Designing a nanobody against a DUF6916 family protein

The target is a DUF6916 family protein from Undibacterium, and the sequence used may be just one domain of it.

Target sequence: MLTMTLPTHPIFLTCINHIFQVQAAANNPIALKLTSVSELRESPASSPTHPIAHFSLIFESDQQEALPQQIYRFDNPTTGLFDMFIVPIGPDPVSRQMRYQAIFN

The binder is a nanobody (VHH) of 115 residues.

Starting sequence: EVQLVESGGGLVQTGDSLRLSCAASGSTSPFPLMAWFRQAPGKQRELVARVDLDGDTNYADFAKVRFTISRDTAKQTVYLQMSSLRPEDTAVYYCAVILRGRLYWGQGTQVTVSS

The predicted pose of the binder on its target:
Amino acid sequence: MLTMTLPTHPIFLTCINHIFQVQAAANNPIALKLTSVSELRESPASSPTHPIAHFSLIFESDQQEALPQQIYRFDNPTTGLFDMFIVPIGPDPVSRQMRYQAIFN
Amino acid sequence: EVQLVESGGGLVQTGDSLRLSCAASGSTSPFPLMAWFRQAPGKQRELVARVDLDGDTNYADFAKVRFTISRDTAKQTVYLQMSSLRPEDTAVYYCAVILRGRLYWGQGTQVTVSS
């Protein structure tokens, strides 16, 4: 358990277009492609002693079935294993692929 | 101990080309990913380009047309060929590598593009 840390914003920046294998329960892993990493933004509640950084990620899947919003285990050779909450946000209007969003606060 | 040494920065004029190099050491295995970032005064450090071990690349929008990333895996070296440089490209350029999920930074090399 204790050894998995979330990747940092610059690591995610290097992973745009990488495939992440996403384990949903005991099923076969589902491939999600990281397509977008937003800019790192400082929260209005942030201070020099309590910095709060916000950014978001967008993933796309070629599978039609939407994953329900929950925490999933992600695996990628660059980042290693980590757990992350994602929310389906509907298919992309051009590619028609299902999109998922993760938000870091 | 992973160490990164950037070189090739300098003062150039608008429209010039410049090639940055970064030699990486401290691992006997090839790095899975090598990248260039840049940071202009008052701005966040931003990705310019990355190259994976299999040669797959990705570029920031501002870099797609004018910059080319490449690597020499045998030399553990990553390059950034910059062409058609503009004043907004002025920044400190940082080499970065990833090894076992950890990101390592070089000290940076200054690129200044005058009009």

The site on the target takes in helical residues Pro10, Ile11 and Leu13 to Cys15, strand residues Asn17, His18, Thr79 and Gly80, and loop residues Ile16, Glu39, Leu40, Pro77 and Thr78. Numbering runs sequentially along each chain and follows no antibody scheme.

All structures and binding outcomes here are computed predictions, not laboratory measurements. Each candidate makes one change to the binder and is compared with the working design, meaning the best one so far.

1. Q: What does Arg102→Gln, in CDR3, do to the starting design? A: It gives a predicted gain, and the candidate becomes the working design. Neither side chain touches the target steadily. Elsewhere, binder Arg50 now packs against target Thr14, and binder Asn58 forms a hydrogen bond with target Asn17. Any benefit seems indirect, since the contacts at position 102 do not explain it.

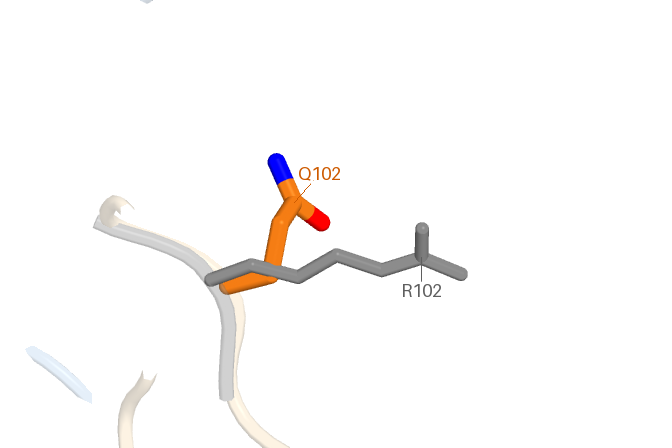
Arg102→Gln, with no target residue near enough to draw; close-ups show the old side chain in gray, the new one in orange and target residues in blue. Throughout, dashed lines are the polar contacts of just the one model drawn; only those that persist from model to model count as bonds in the text.

2. Q: How does Asn58→Phe, in CDR2, fare? A: The candidate outperforms in silico, so Phe58 is carried forward. Asn58 rested against target Ile16 and hydrogen-bonded to target Asn17. Phenylalanine gives up that bond but stays on Ile16. A broad nonpolar ring probably suits the isoleucine well enough to outweigh the lost polar contact.

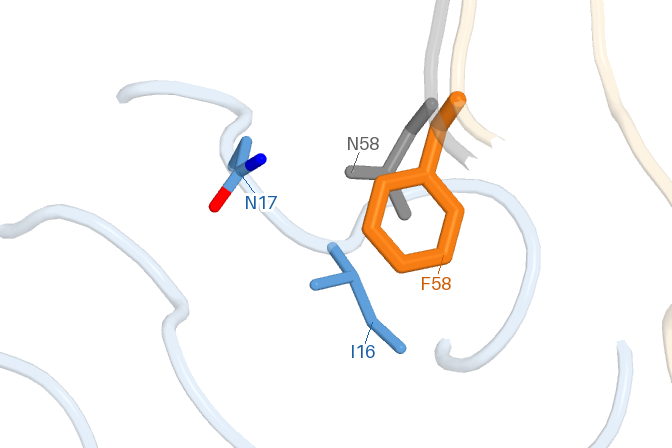
Asn58→Phe beside target Ile16 and Asn17.

3. Q: What follows from Leu103→Trp, in CDR3? A: A large predicted loss follows, and Leu103 stays. Leucine lies against Pro10 and Ile11 on the target helix, whereas the tryptophan candidate has no reliable docked arrangement. Both side chains are hydrophobic, so the bulk and rigidity of the indole may be the obstacle.

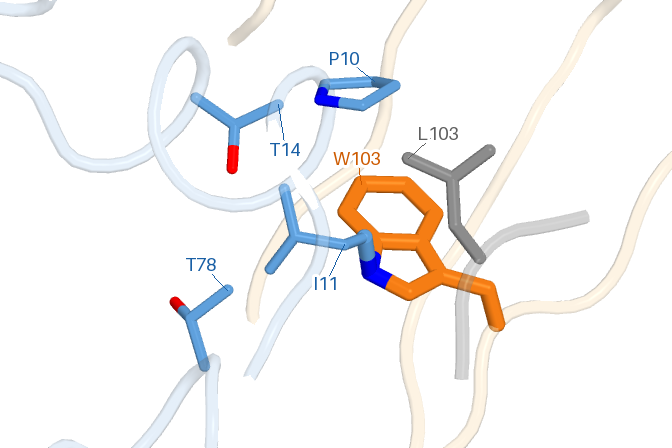
Leu103→Trp with target Pro10, Ile11, Thr14 and Thr78.

4. Q: How does Phe58→Val, in CDR2, compare? A: It is much less likely to bind, by the model, and is dropped. Where phenylalanine packed on target Ile16, valine only grazes Ile16 and Asn17. Binder Leu47 picks up target Thr14, and target His18 loses its hydrogen bond to binder Asp52 while bonding and packing with Arg50. Valine appears too short to cover Ile16.

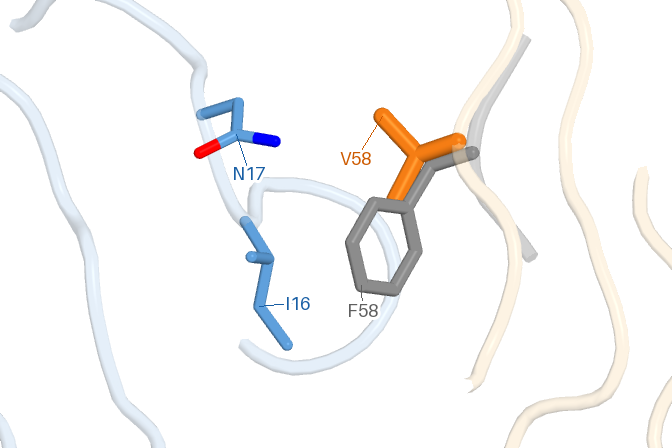
Phe58→Val beside target Ile16 and Asn17.

5. Q: What is the effect of Gly101→His, in CDR3? A: The candidate is more likely to bind, by the model, and becomes the working design. Glycine merely brushed target Ile11, Thr78 and Thr79. Histidine hydrogen-bonds to the backbone of target Pro77, Thr78 and Gly80 and packs along Thr78 to Gly80, although binder Ile98 loses its contact with target Ile11. A flat ring that can donate and accept hydrogen bonds plausibly suits this stretch of accessible backbone.

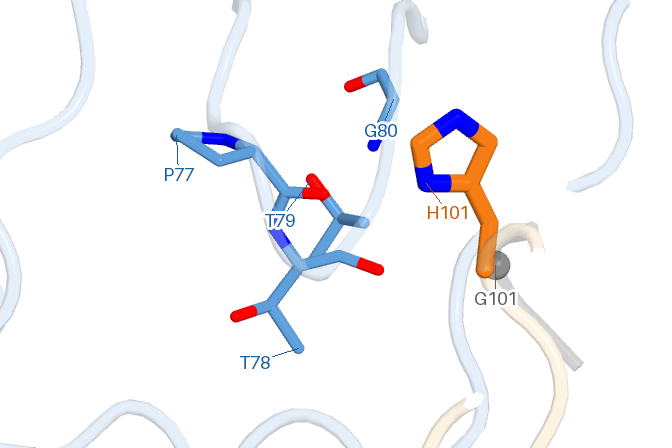
Gly101→His with target Pro77, Thr78, Thr79 and Gly80.

6. Q: Where does His101→Ser leave the design? A: It underperforms in silico, so His101 is kept. Serine touches target Thr79 and hydrogen-bonds to its backbone, but the histidine's contacts with Pro77, Thr78 and Gly80 are gone. Polarity alone seems insufficient without the reach and surface of the ring.

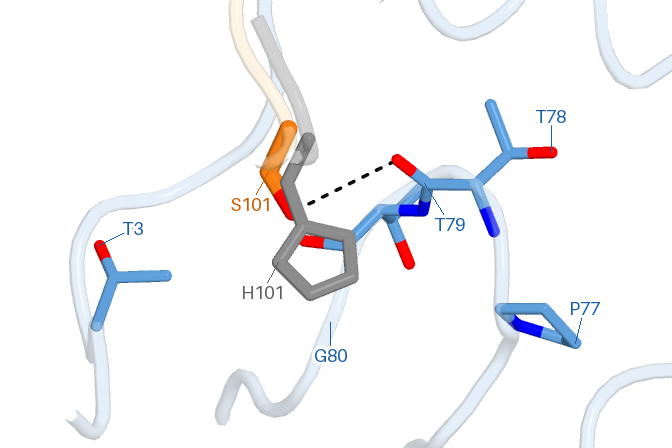
His101→Ser with target Thr3 and Pro77 to Gly80.

7. Q: What happens with Ile98→Tyr, in CDR3? A: The result is a large predicted loss, and the change is discarded. Ile98 sits against target Thr78, while with tyrosine the model cannot place the binder with confidence. The long aromatic side chain may not fit a space that suits a compact aliphatic one.

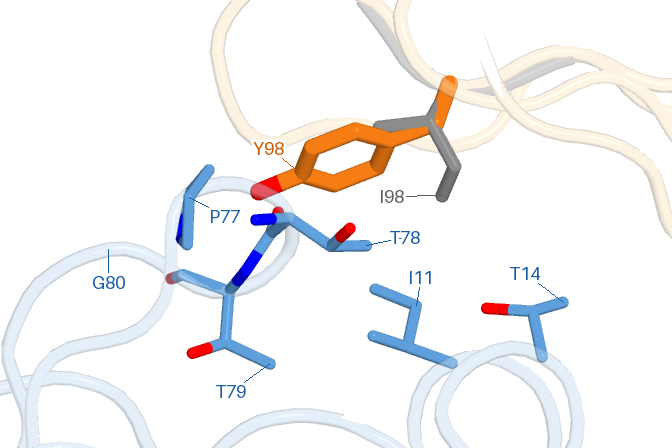
Ile98→Tyr overlaid on the working design's pose, with target Ile11, Thr14 and Pro77 to Gly80.

8. Q: How does Leu103→Tyr, in CDR3, perform? A: It underperforms badly in silico, and leucine remains. The packing of Leu103 on target Pro10 and Ile11 gives way to an uncertain complex. Tyrosine adds both a rigid ring and a hydroxyl, and either could be a poor match for this nonpolar patch.

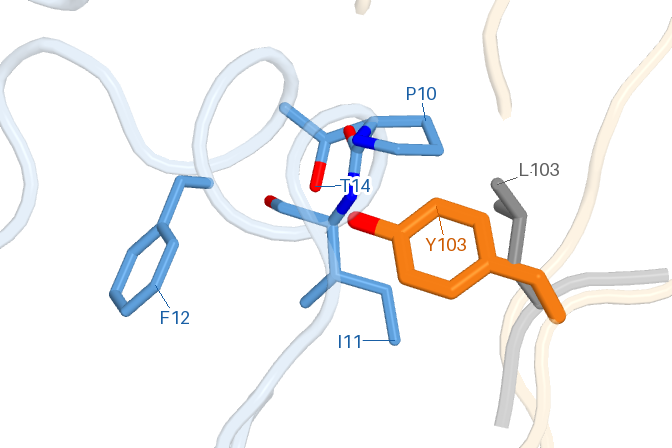
Leu103→Tyr overlaid on the working design's pose, with target Pro10, Ile11, Phe12 and Thr14.

9. Q: What does Leu103→Asn do? A: It makes the binder far less likely to bind, by the model, and is not kept. The nanobody docks differently, with Asn103 hydrogen-bonded to target Gln101 in place of leucine's contact with Pro10 and Ile11. Asparagine is close to leucine in size but polar, which suggests that the original arrangement depends on hydrophobic packing here.

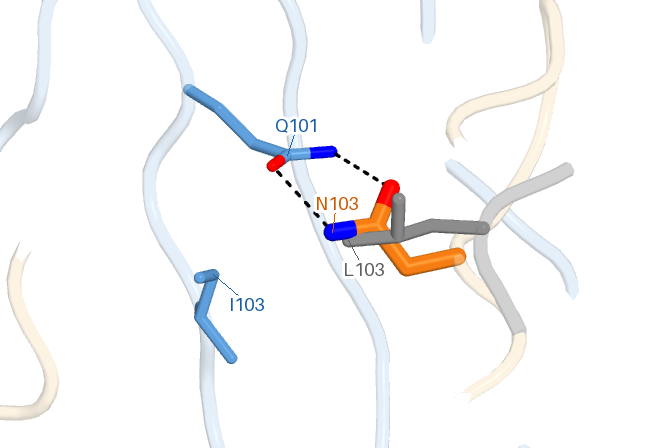
Leu103→Asn with the old binder overlaid on the candidate's pose, beside target Gln101 and Ile103.

10. Q: How does Leu103→Trp fare with His101 now in the binder? A: It is again a large predicted loss, leaving the working design unchanged. No dependable pose replaces the one in which leucine meets target Pro10 and Ile11. The contacts made by His101 apparently cannot compensate for tryptophan at this position.

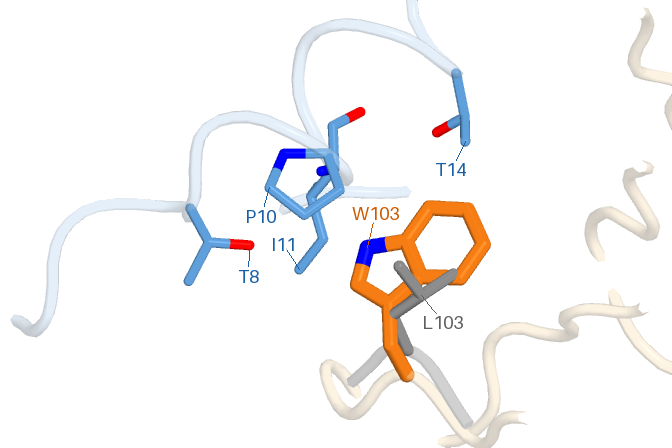
Leu103→Trp overlaid on the working design's pose, with target Thr8, Pro10, Ile11 and Thr14.

11. Q: What comes of Phe58→Ile, in CDR2? A: The candidate underperforms in silico, and Phe58 stays. In the working design phenylalanine covers target Ile16 and Asn17, but isoleucine reaches only Ile16. Binder Arg50 loses its bond to the Ile16 backbone, packs on target Thr14 and His18, and takes over the His18 hydrogen bond from binder Asp52. Valine caused a similar switch at His18, so the ring may also help position its neighbors.

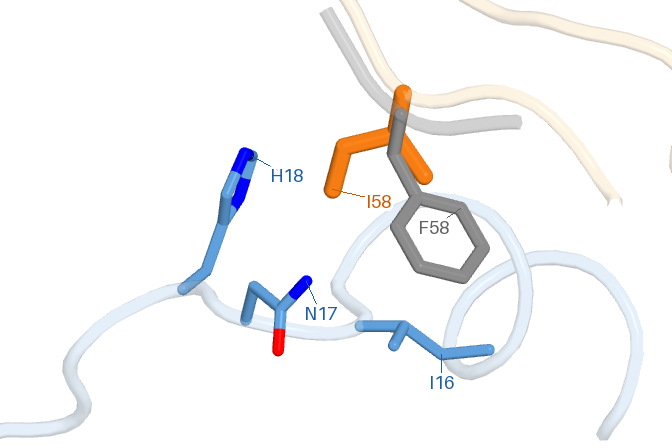
Phe58→Ile with target Ile16, Asn17 and His18.

12. Q: How does the model judge Leu103→Phe, in CDR3? A: It predicts a large loss, so the change is set aside. Phenylalanine keeps leucine's contacts with target Pro10 and Ile11 and adds Thr14. However, binder Phe37 comes away from target Leu13, and binder Phe58 from target Asn17. The ring may pry the surfaces apart, so an added local contact can come with a poorer overall fit.

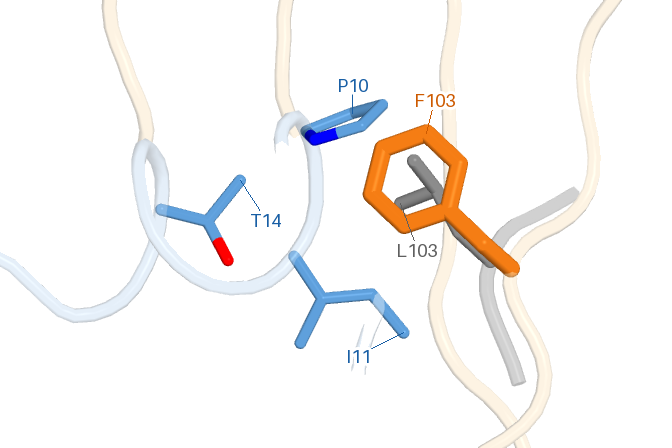
Leu103→Phe with target Pro10, Ile11 and Thr14.

13. Q: What is the result of Arg50→Tyr, in CDR2? A: The candidate is far less likely to bind, by the model, and Arg50 is retained. Arginine hydrogen-bonds to the backbone of target Thr14 and Ile16, whereas tyrosine leaves the docking unresolved. Backbone carbonyls near the end of a helix are natural partners for a guanidinium group, which a lone hydroxyl probably cannot replace.

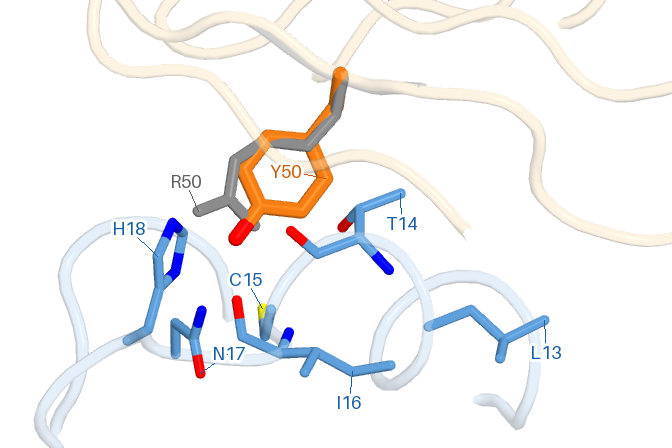
Arg50→Tyr overlaid on the working design's pose, with target Leu13 to His18.

14. Q: What does Leu33→Asn, in CDR1, bring? A: It brings a large predicted loss and goes no further. Leucine packs on target Thr14, while asparagine hydrogen-bonds to target Thr78 instead. Binder Arg50 and Ile98 gain contact with Thr14, and Arg50 also with target His18. These additions apparently do not make up for leucine's nonpolar fit against the threonine.

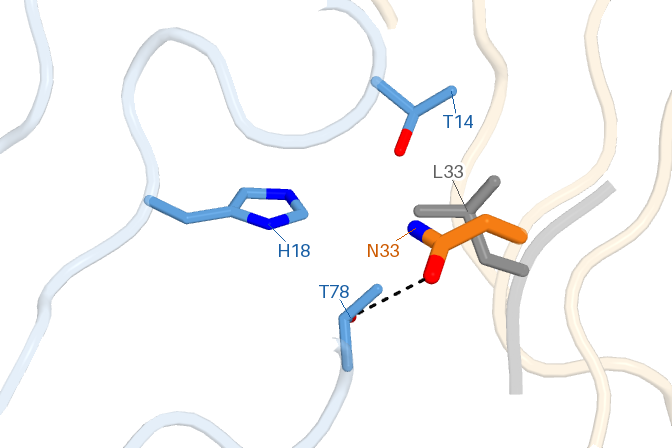
Leu33→Asn with target Thr14, His18 and Thr78.

15. Q: How does Leu33→Tyr compare with the working design? A: It underperforms by a wide margin in silico, so Leu33 stays. Tyrosine lies against target His18 and Thr78 but gives up leucine's contact with Thr14. The asparagine candidate lost that same contact, which points to Thr14 as the partner that matters for this position.

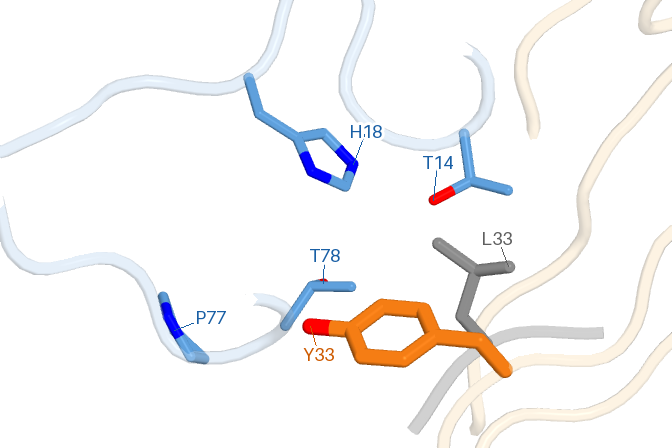
Leu33→Tyr with target Thr14, His18, Pro77 and Thr78.

16. Q: What happens on making Asp52→Phe, in CDR2? A: There is a predicted loss, and Asp52 is kept. Aspartate hydrogen-bonds to target His18. Phenylalanine packs against that residue instead, and binder Arg50 gains contact with target Thr14. His18 seems better served by a hydrogen-bond acceptor than by a nonpolar ring.

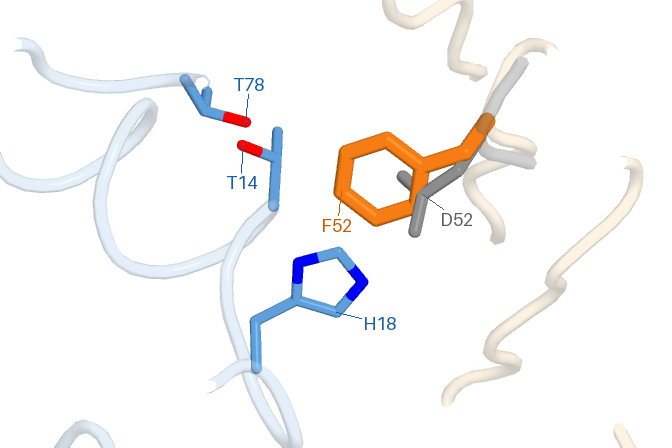
Asp52→Phe with target Thr14, His18 and Thr78.

17. Q: How does Arg50→His, in CDR2, turn out? A: The candidate badly underperforms in silico and is dropped. Arginine's bonds to the backbone of target Thr14 and Ile16 are replaced by no trustworthy binding arrangement. Histidine can donate hydrogen bonds but, like tyrosine, lacks the flexible reach and forked, charged tip that this spot seems to need.

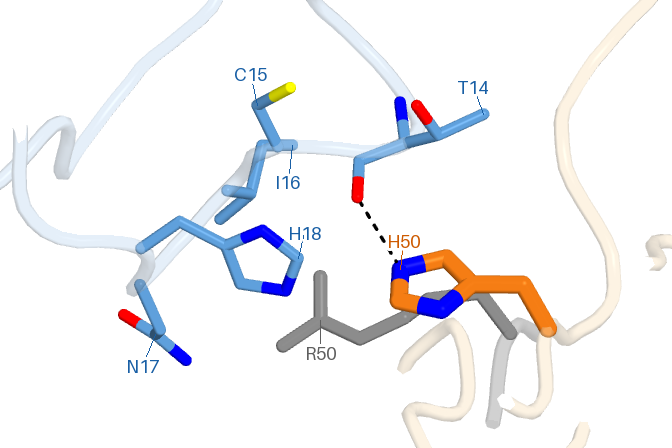
Arg50→His overlaid on the working design's pose, with target Thr14 to His18.

18. Q: What effect does Ala35→His, in CDR1, have? A: The binder becomes much less likely to bind, by the model, so Ala35 remains. Alanine only skims target Thr14, and histidine packs against it. Meanwhile binder Leu33 loses Thr14, Phe37 loses target Pro10, and Leu47 loses target Leu13. The small alanine probably leaves room for the helix to settle against these neighbors.

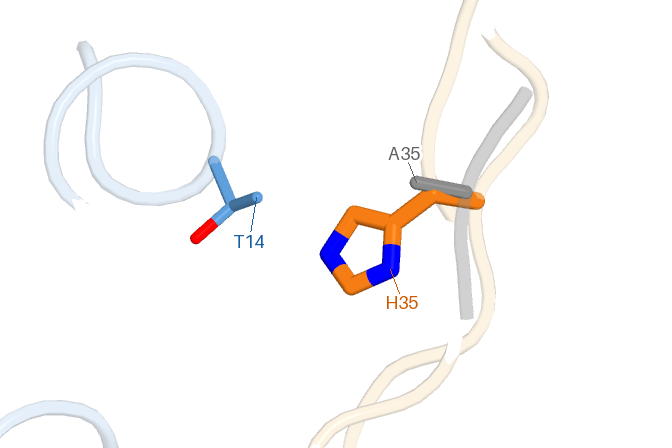
Ala35→His beside target Thr14.

19. Q: How does Ile98→Leu, in CDR3, fare? A: It is a predicted loss, and Ile98 stays. Both isomers pack on target Thr78, and binder Arg50 gains contact with target His18. The contacts do not explain the decline, though isoleucine's branching close to the backbone may help shape CDR3.

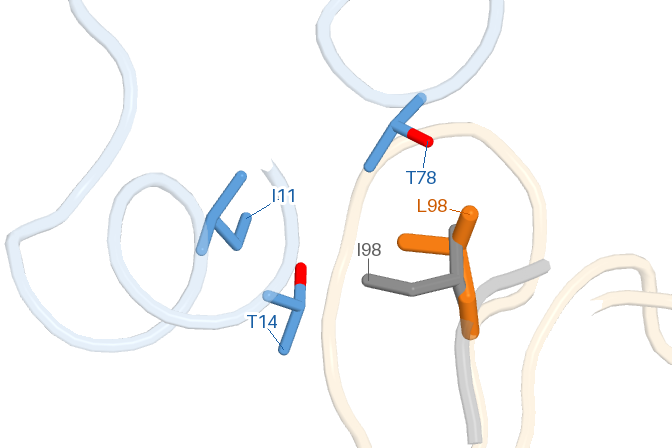
Ile98→Leu with target Ile11, Thr14 and Thr78.

The best design overall is candidate 5, which combines Arg102→Gln, Asn58→Phe and Gly101→His. It far outperforms the starting design in silico, and its interface is predicted with confidence.

Final sequence: EVQLVESGGGLVQTGDSLRLSCAASGSTSPFPLMAWFRQAPGKQRELVARVDLDGDTFYADFAKVRFTISRDTAKQTVYLQMSSLRPEDTAVYYCAVILRHQLYWGQGTQVTVSS

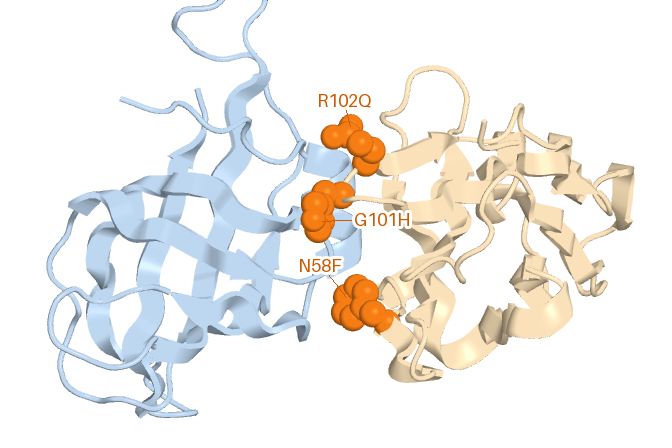
The whole final complex, with the target in pale blue, the binder in pale orange and the side chains that differ from the start as orange spheres.

For this target, the predictions favor a closely fitted nonpolar surface against the helix. Binder Leu103 covers target Pro10 and Ile11, Leu33 meets Thr14, and a small Ala35 appears to leave room for the helix. Framework residues Phe37, Leu47 and Trp105 complete that surface, while Gln44 packs on target Leu40 and bonds to its backbone. These framework positions were not varied, so their preferences are untested.

Beyond the helix, the predictions favor arginine at binder position 50 for the backbone of target Thr14 and Ile16, aspartate at 52 for His18, and a phenylalanine ring at 58 over Ile16 and Asn17. In CDR3 they favor isoleucine at 98 against target Thr78 and histidine at 101 for packing and backbone hydrogen bonds along Pro77 to Gly80. Glutamine is preferred to arginine at 102, despite making no steady contact.

The model argues most strongly against aromatic rings at binder positions 33, 35, 50, 98 and 103, asparagine in place of Leu33 or Leu103, and valine at 58. It also disfavors, less sharply, phenylalanine at 52, isoleucine at 58, leucine at 98 and serine at 101.